# Fitting a nanobody to an Enterococcus faecalis mRNA interferase

A protein surface that mixes hydrophobic side chains, charges and exposed backbone poses a threefold problem. A binder must cover the nonpolar groups, complement the charges and replace the hydrogen bonds to water that it displaces, all in one geometry. The site on this mRNA interferase from Enterococcus faecalis was such a surface, built from strands and flanking loops. All structures and binding outcomes here were computed, and none was measured.

Target sequence: MKNNEVDPKRGEIYFIDFGTLGFEGSEQGGTRPGLILQNDLGNHFSDTTMVALISKSTRKNFPTQMLLDHKKYPFIKERSTIMLEQIRTISQTRLTGKLGSLLGDEMLEVEQKLKISFGMR

Starting nanobody: QVQLQESGGGLVQAGGSLRLSCAASGSVTSINPMGWYRQAPGKQREFVAISHGDDTNYAGSVKGRFTISRDNAKNTVYLQMNSLEPEDTAVYYCNVNIGSREYWGQGTQVTVSA

Modelled complex:
Amino acid sequence: MKNNEVDPKRGEIYFIDFGTLGFEGSEQGGTRPGLILQNDLGNHFSDTTMVALISKSTRKNFPTQMLLDHKKYPFIKERSTIMLEQIRTISQTRLTGKLGSLLGDEMLEVEQKLKISFGMR
Amino acid sequence: QVQLQESGGGLVQAGGSLRLSCAASGSVTSINPMGWYRQAPGKQREFVAISHGDDTNYAGSVKGRFTISRDNAKNTVYLQMNSLEPEDTAVYYCNVNIGSREYWGQGTQVTVSA
């Protein structure tokens, strides 16, 4: 049974509350943005979703990472990167607020990088 | 149910300062993104600043001049606007997003004269 106050769609970007419970290390815990990767049937019928973390990037050359254009998404920090090798399944209750959505052509690039992350042809 | 009320707009000369306030009624916490957008006549609404948890971010056009801050005890977000330029003239809207729901204030007019 799903909470009707949260209805994430694939390609949307949310702030996500990871809290401190069950997470360790400097890059875990607190709140950070993430990209919804799960298909919308899964998003609708499940209590969980799958997200890629968005973090500050020091390089743009990793094949599993996609640089976000700050001019298109100014609510995301400059030099932010979608980390398609850092995928999490999370409870949808951790989605604290929608920030925006990627455009369709950008989701095509996400899909190519997901194939790399999962070893798919 | 959340309602947002902006205040602090007005007329100011270029180079001046204003501080906007947005008080939220209802259940809003520090983990819900709150921010400011603006809309000049004939233009689309554009992002200005956002506060979420311990993090803030700004549109490039206002970075270094505007500062967002938040008082969680009062459920209020502020926008300190310094070094105002005529191009900052717009209606400024407060926003909070809770889950997939968006809540917006009525807006407050900021007019910067040359």

Residues are numbered sequentially along each chain, without an antibody numbering scheme. Mutations always refer to the binder.

In the starting model, the binder's CDR1 and CDR3 loops hydrogen-bonded to the target strand spanning T96 to K98, while CDR2 and framework residue F47 met the target loop from P74 to K77. Binder P33 and H52 rested against target F15. Each variant was built on, and compared with, the best design so far, called the working design.

## G99N

The binder with G99N was predicted to underperform the working design by a wide margin. Binder G99, in CDR3, had formed backbone-to-backbone hydrogen bonds with target T96 and K98, whereas the variant could not be placed reliably on the target. Glycine lets two backbones approach closely, and an asparagine side chain may have obstructed that approach. Glycine was retained.

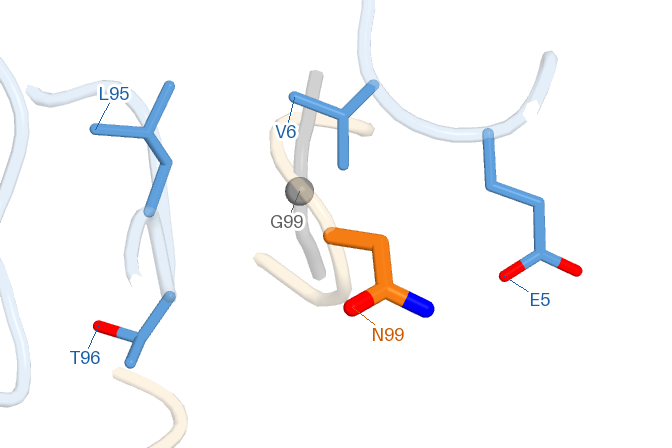
G99N laid onto the earlier design's pose near target E5, V6, L95 and T96, with the old side chain in gray, the new one in orange and target residues in blue. The close-ups each come from a single predicted structure, whose polar contacts are dashed; some don't hold up in repeat predictions, and the text doesn't count them.

## N97S

The N97S variant's predicted binding outperformed the working design's. At this CDR3 position, both asparagine and serine lay against target G97 and hydrogen-bonded to the backbone of target K98. Elsewhere, binder N57 lost a hydrogen bond to the backbone of target P74, so the contacts did not account for the gain. Perhaps the smaller serine made the same bond with less crowding. N97S joined the working design.

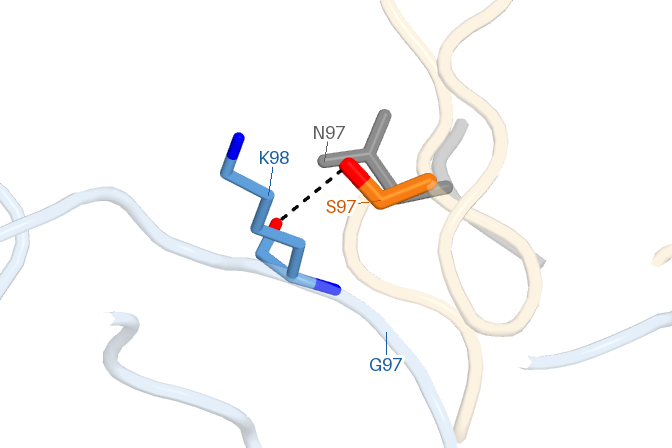
N97S beside target G97 and K98.

## D55K

All told, the D55K variant was expected to bind the target far more weakly. Binder D55, in CDR2, had packed against target K77 and formed a salt bridge with it. With lysine there, no credible binding arrangement emerged. Reversing the charge probably turned an attraction into a repulsion between two lysines, and the aspartate stayed.

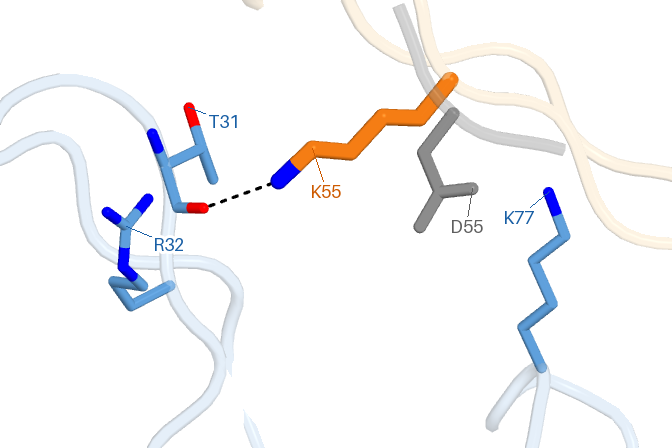
D55K with target T31, R32 and K77.

## I31K

If I31K were made, binding would probably be improved. In CDR1, isoleucine had touched target T96 and hydrogen-bonded to it through the binder backbone. Lysine kept that bond and traded the packing on T96 for packing and a salt bridge with target D17. Its long, positively charged side chain plausibly helped by reaching a partner that isoleucine could not use. The mutation was carried forward.

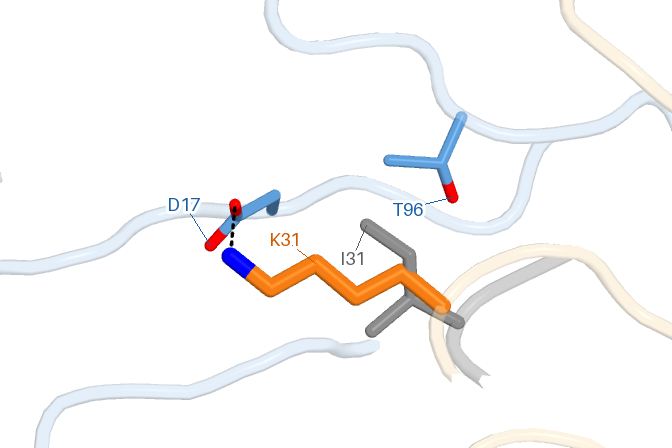
I31K with target D17 and T96.

## S97Y

The binder with S97Y was predicted to fall far short of the working design. Serine had fitted against target G97 while bonding to the backbone of target K98, but the tyrosine variant had no dependable pose. Both residues carry a hydroxyl, so size was the likelier problem: a ring may not fit so close to the strand. Serine remained.

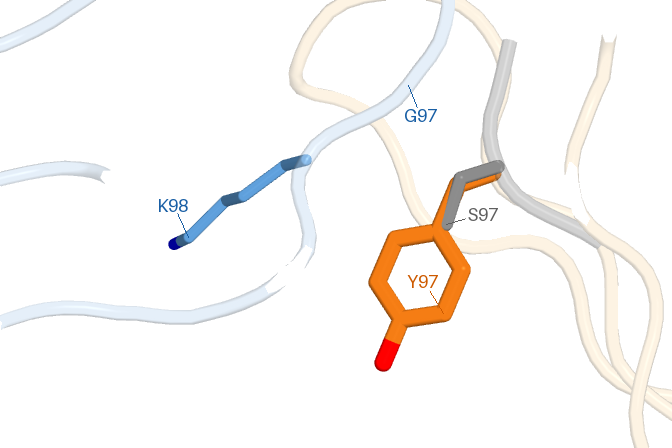
S97Y beside target G97 and K98.

## R101S

The R101S variant's computed binding roughly paralleled the working design's. This CDR3 arginine had only grazed target N4 and E5, and serine made no lasting contact. The arginine apparently contributed little, since a nearby opposite charge need not form a useful salt bridge. The mutation was not adopted.

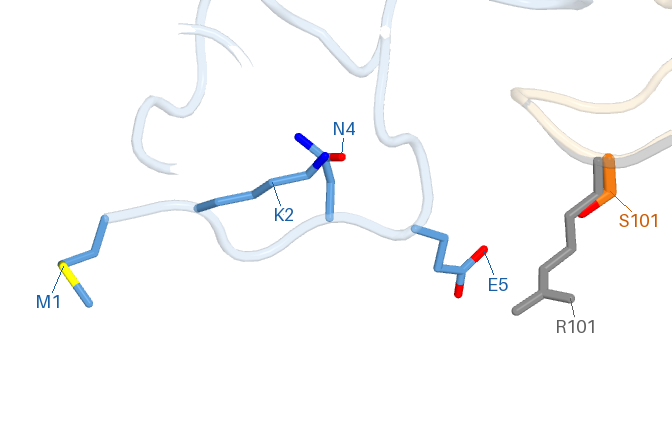
R101S near target M1, K2, N4 and E5.

## K31P

Overall, the K31P variant was predicted to bind much more weakly. Binder K31 had supplied a salt bridge to target D17 and a backbone hydrogen bond to target T96, and its replacement left the complex without a convincing pose. Isoleucine had been workable without the salt bridge, which pointed to the backbone. Proline lacks an amide hydrogen and restricts the chain, so it may have distorted CDR1. Lysine was kept.

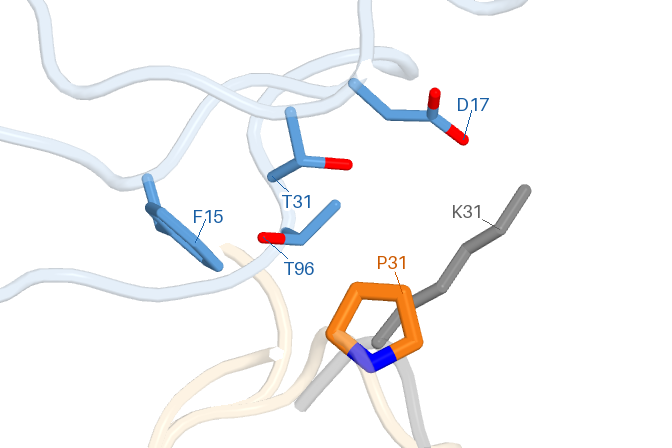
K31P with target F15, D17, T31 and T96.

## I98T

If I98T were made, binding would probably be severely compromised. Binder I98, in CDR3, had only brushed target E5 and T96, and threonine still brushed T96. So small a change in contacts did not explain the outcome. Isoleucine may have supported the loop's own shape in a way that the smaller, more polar threonine could not. It was left in place.

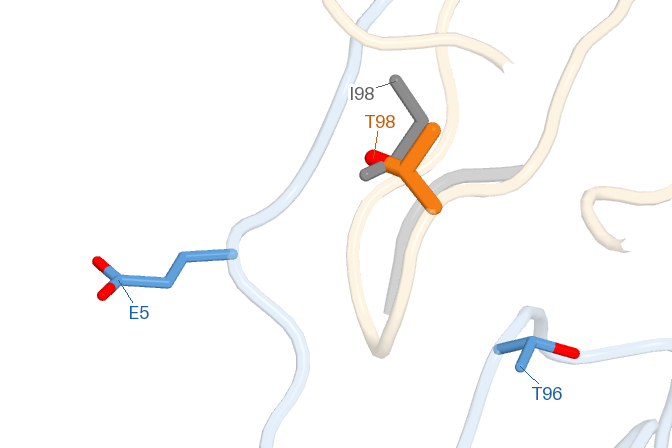
I98T near target E5 and T96.

## I50W, G53W and R101Y

The binder with I50W, G53W and R101Y was predicted to outbind the working design. In CDR2, I50 had packed on target F75. Tryptophan instead packed on target F15 and L99 and hydrogen-bonded to the backbone of F75, a combination suited to its broad ring and NH group. Binder position 53 stayed peripheral, exchanging a faint contact with target F15 for one with target T31. In CDR3, Y101 settled against the nonpolar target V6.

Neighbouring contacts shifted too. The backbone of binder T56 gained a hydrogen bond to target K77, and binder S100 gained one to the backbone of target V6, along with packing on target P8. Binder K31 lost its contacts with target D17, including the salt bridge, and binder P33 no longer packed on target L99. No single mutation could be credited, and all three entered the working design.

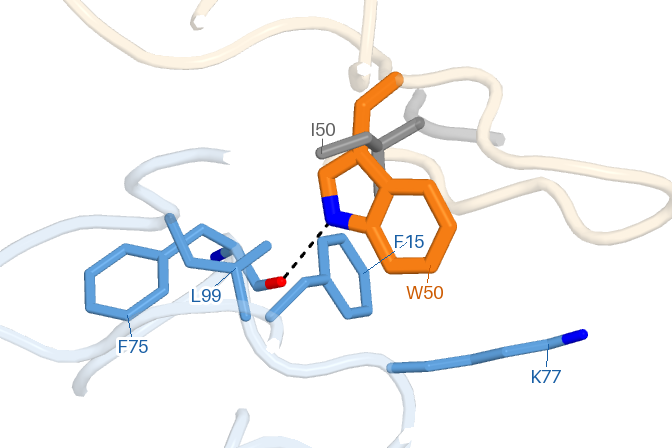
I50W with target F15, F75, K77 and L99.

## N32L

The N32L variant's predicted binding fell well below the working design's. In CDR1, asparagine had hydrogen-bonded to the backbone of target T96. Leucine, similar in size but nonpolar, hardly touched that residue, and the backbone bond from binder K31 to T96 also disappeared. The asparagine amide therefore seemed to help hold this part of the loop against the strand. It was retained.

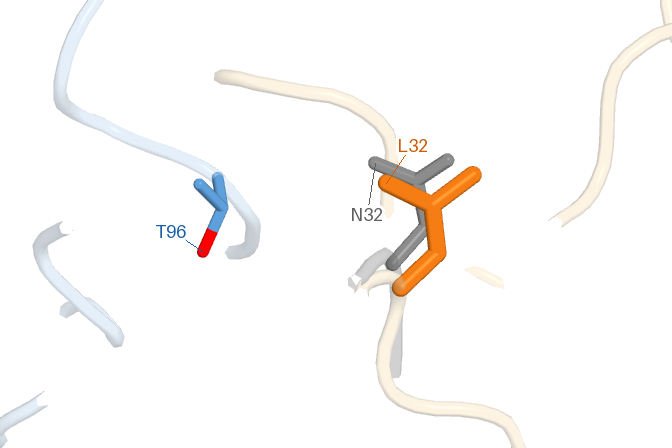
N32L beside target T96.

## P33S, W50I and N57R

Taken together, P33S, W50I and N57R were expected to weaken binding greatly. Binder P33 had packed on target F15 and G97, and W50 had linked target F15, L99 and F75. Binder N57 had bonded to the backbone of target P74 and F75 while lying against K77. No reliable pose was found for the variant. Reduced nonpolar coverage and an arginine beside target K77 were both plausible causes, but their effects could not be separated. None of the mutations was kept.

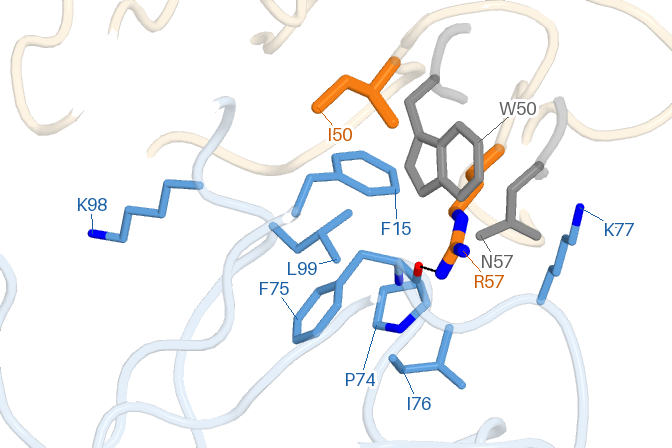
N57R and W50I with target F15, P74, F75, I76, K77, K98 and L99.

## W50M

If W50M were made, binding would probably be heavily compromised. Methionine packed on target F15, F75 and L99, but could not reproduce tryptophan's hydrogen bond to the F75 backbone. Binder D55 and N57 stopped packing on target K77, and N57 lost its bond to the backbone of target P74.

Binder K31 regained its salt bridge with target D17, and binder P33 its contact with target L99, yet these did not compensate. In this design, the rigid ring and its NH appeared to seat CDR2 better than a flexible hydrophobic chain did. W50 stayed.

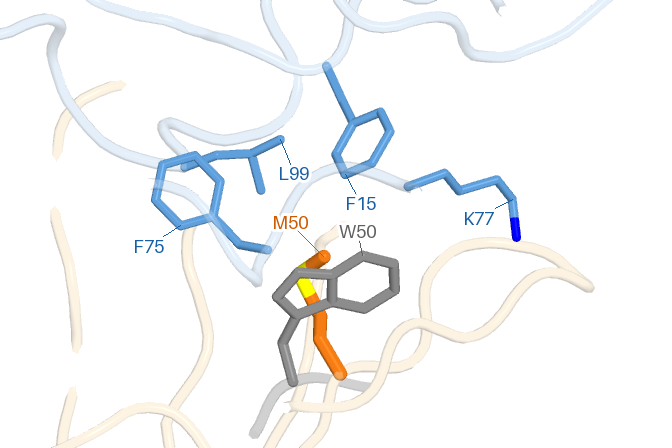
W50M with target F15, F75, K77 and L99.

## T56S, Y58F and S97Y

The binder with T56S, Y58F and S97Y was predicted to bind far less well than the working design, and its pose was unresolved. In CDR2, the T56 backbone had bonded to target K77, and Y58 had only skimmed target P74. Binder S97 had nestled against target G97 and K98. Because S97Y alone had been very damaging in an earlier design, it was the leading suspect, and little could be learned about the two conservative mutations. The variant was set aside.

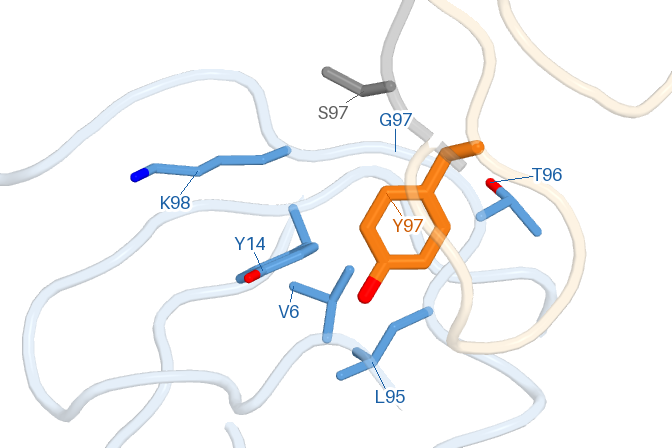
S97Y with target V6, Y14, L95, T96, G97 and K98.

## K31L, T56I and S97Y

With K31L, T56I and S97Y, computed binding lagged far behind the working design's, and the binder found no trustworthy position. Binder K31 and T56 had been hydrogen-bonding through their backbones, to target T96 and K77 respectively, which leucine and isoleucine could in principle also do. Crowding of target G97 and K98 by the tyrosine again offered the simplest explanation, though the other mutations were not cleared. The working design was unchanged.

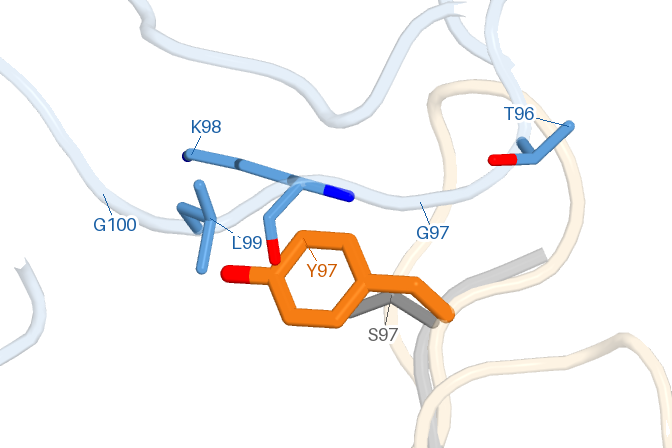
S97Y laid onto the earlier design's pose, with target T96, G97, K98, L99 and G100.

## G99S

On balance, the G99S variant was predicted to bind more weakly. Glycine's backbone hydrogen bond with target T96 gave way to one with target L95. Serine also bonded to the backbone of target Q92 and packed on target T93, while binder S100 lost its packing on target Y14. Even a small side chain seemed to displace CDR3, and the new contacts did not make up for it. G99S was dropped.

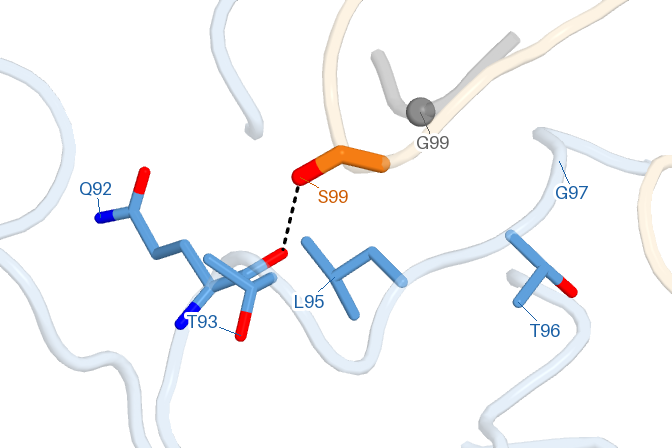
G99S with target Q92, T93, L95, T96 and G97.

## N32Y, S97R and S100T

If N32Y, S97R and S100T were made, binding would probably suffer greatly. Binder N32 and S97 had bonded to the backbone of target T96 and K98, respectively. Binder S100 had bonded to the backbone of target V6 and packed on target D7, P8 and Y14. Enlarging all three left no well-defined complex. Crowding was a reasonable inference, perhaps worsened by an arginine near target K98, but no one mutation could be blamed. All were discarded.

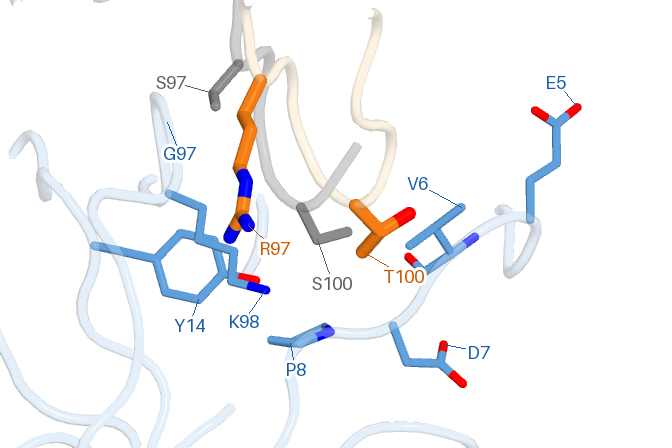
S97R and S100T laid onto the earlier design's pose, with target E5, V6, D7, P8, Y14, G97 and K98.

## G99D

The binder with G99D was predicted to underperform the working design badly. The backbone hydrogen bond with target T96 was lost, and aspartate made only glancing contacts with target Y14, T93 and L95 through K98. No salt bridge formed with K98. As with asparagine and serine, the side chain probably hindered close backbone pairing, here with the possible extra cost of stripping water from a charge. Glycine remained.

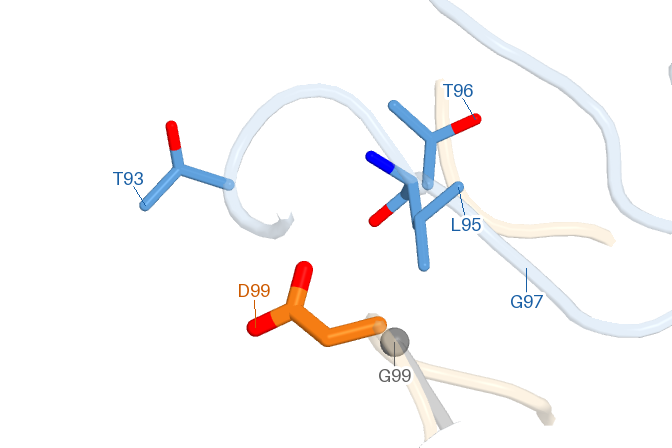
G99D with target T93, L95, T96 and G97.

## E102Q

The E102Q variant's modelled binding underperformed the working design's. This CDR3 glutamate had formed a salt bridge with target K98, which glutamine scarcely touched. Binder S100 also lost its packing on target P8 and Y14. Since the mutation removed the charge while nearly preserving shape, the ion pair probably mattered and may have steadied the loop. E102 was kept.

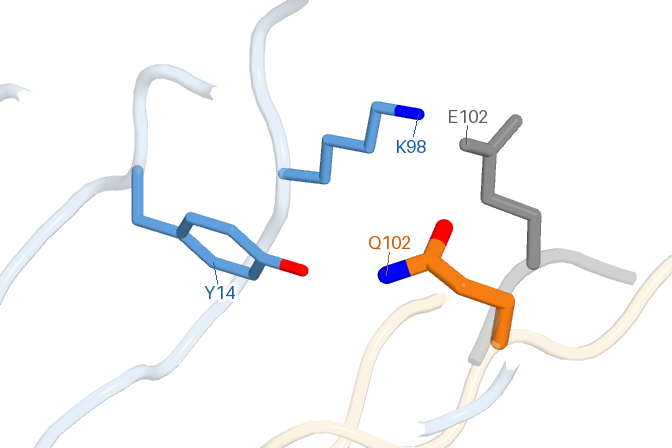
E102Q with target Y14 and K98.

## W53F, G99P and Y101P

All told, the variant with W53F, G99P and Y101P was expected to bind more weakly. Phenylalanine, like tryptophan, only grazed target T31. Binder P99 packed on target V6, Y14, L95, T96 and G97 but lacked glycine's backbone bond with T96, and binder P101 made no persistent contact where tyrosine had covered V6. Between them, binder S100 lost its bond to target V6 and its packing on target P8 and Y14. The prolines may have reshaped CDR3, although the individual effects were not isolated. The variant was not adopted.

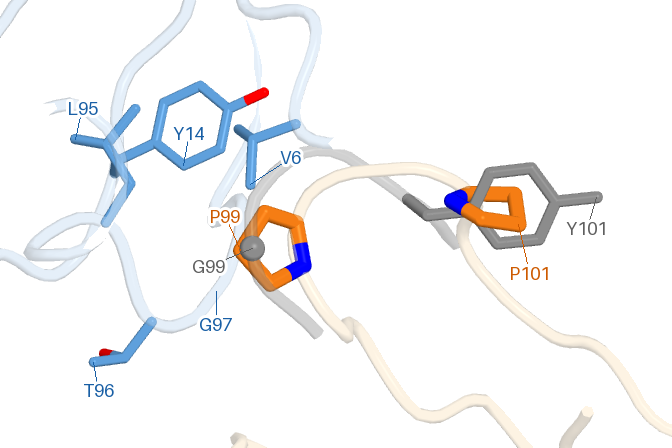
G99P and Y101P with target V6, Y14, L95, T96 and G97.

## What this target wants from a binder

The best design carried I31K, I50W, G53W, N97S and R101Y. It was predicted to bind far better than the starting nanobody, with a confidently modelled interface.

Final sequence: QVQLQESGGGLVQAGGSLRLSCAASGSVTSKNPMGWYRQAPGKQREFVAWSHWDDTNYAGSVKGRFTISRDNAKNTVYLQMNSLEPEDTAVYYCNVSIGSYEYWGQGTQVTVSA

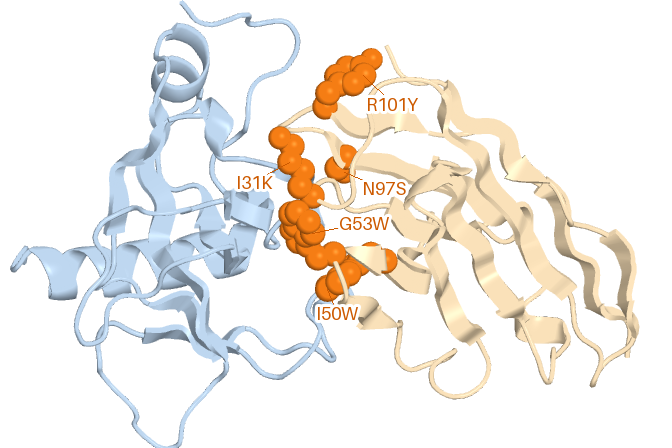
The whole final complex, with the target in pale blue, the binder in pale orange and the side chains that differ from the start as orange spheres.

Along the target strand from T96 to K98, the predictions favored a close fit with backbone hydrogen bonds: asparagine at binder position 32, a small serine at 97 and glycine at 99. Lysine was preferred to isoleucine at binder position 31, although its salt bridge did not persist in the final model. Binder I98 was worth preserving despite its slight contacts.

Over target F15 and L99, the predictions favored tryptophan at binder position 50, which joined nonpolar packing to a hydrogen bond with the target F75 backbone. They also favored acidic residues at binder positions 55 and 102, opposite target K77 and K98. Binder P33, F47, H52, T56, N57, S100 and Y101 completed the modelled interface, but neither their individual contributions nor that of W53 was established.

The predictions argued against bulk at binder position 97, any of the tested side chains at 99, proline at 31, leucine at 32, methionine at 50, threonine at 98, and reversing the charge at 55 or removing it at 102.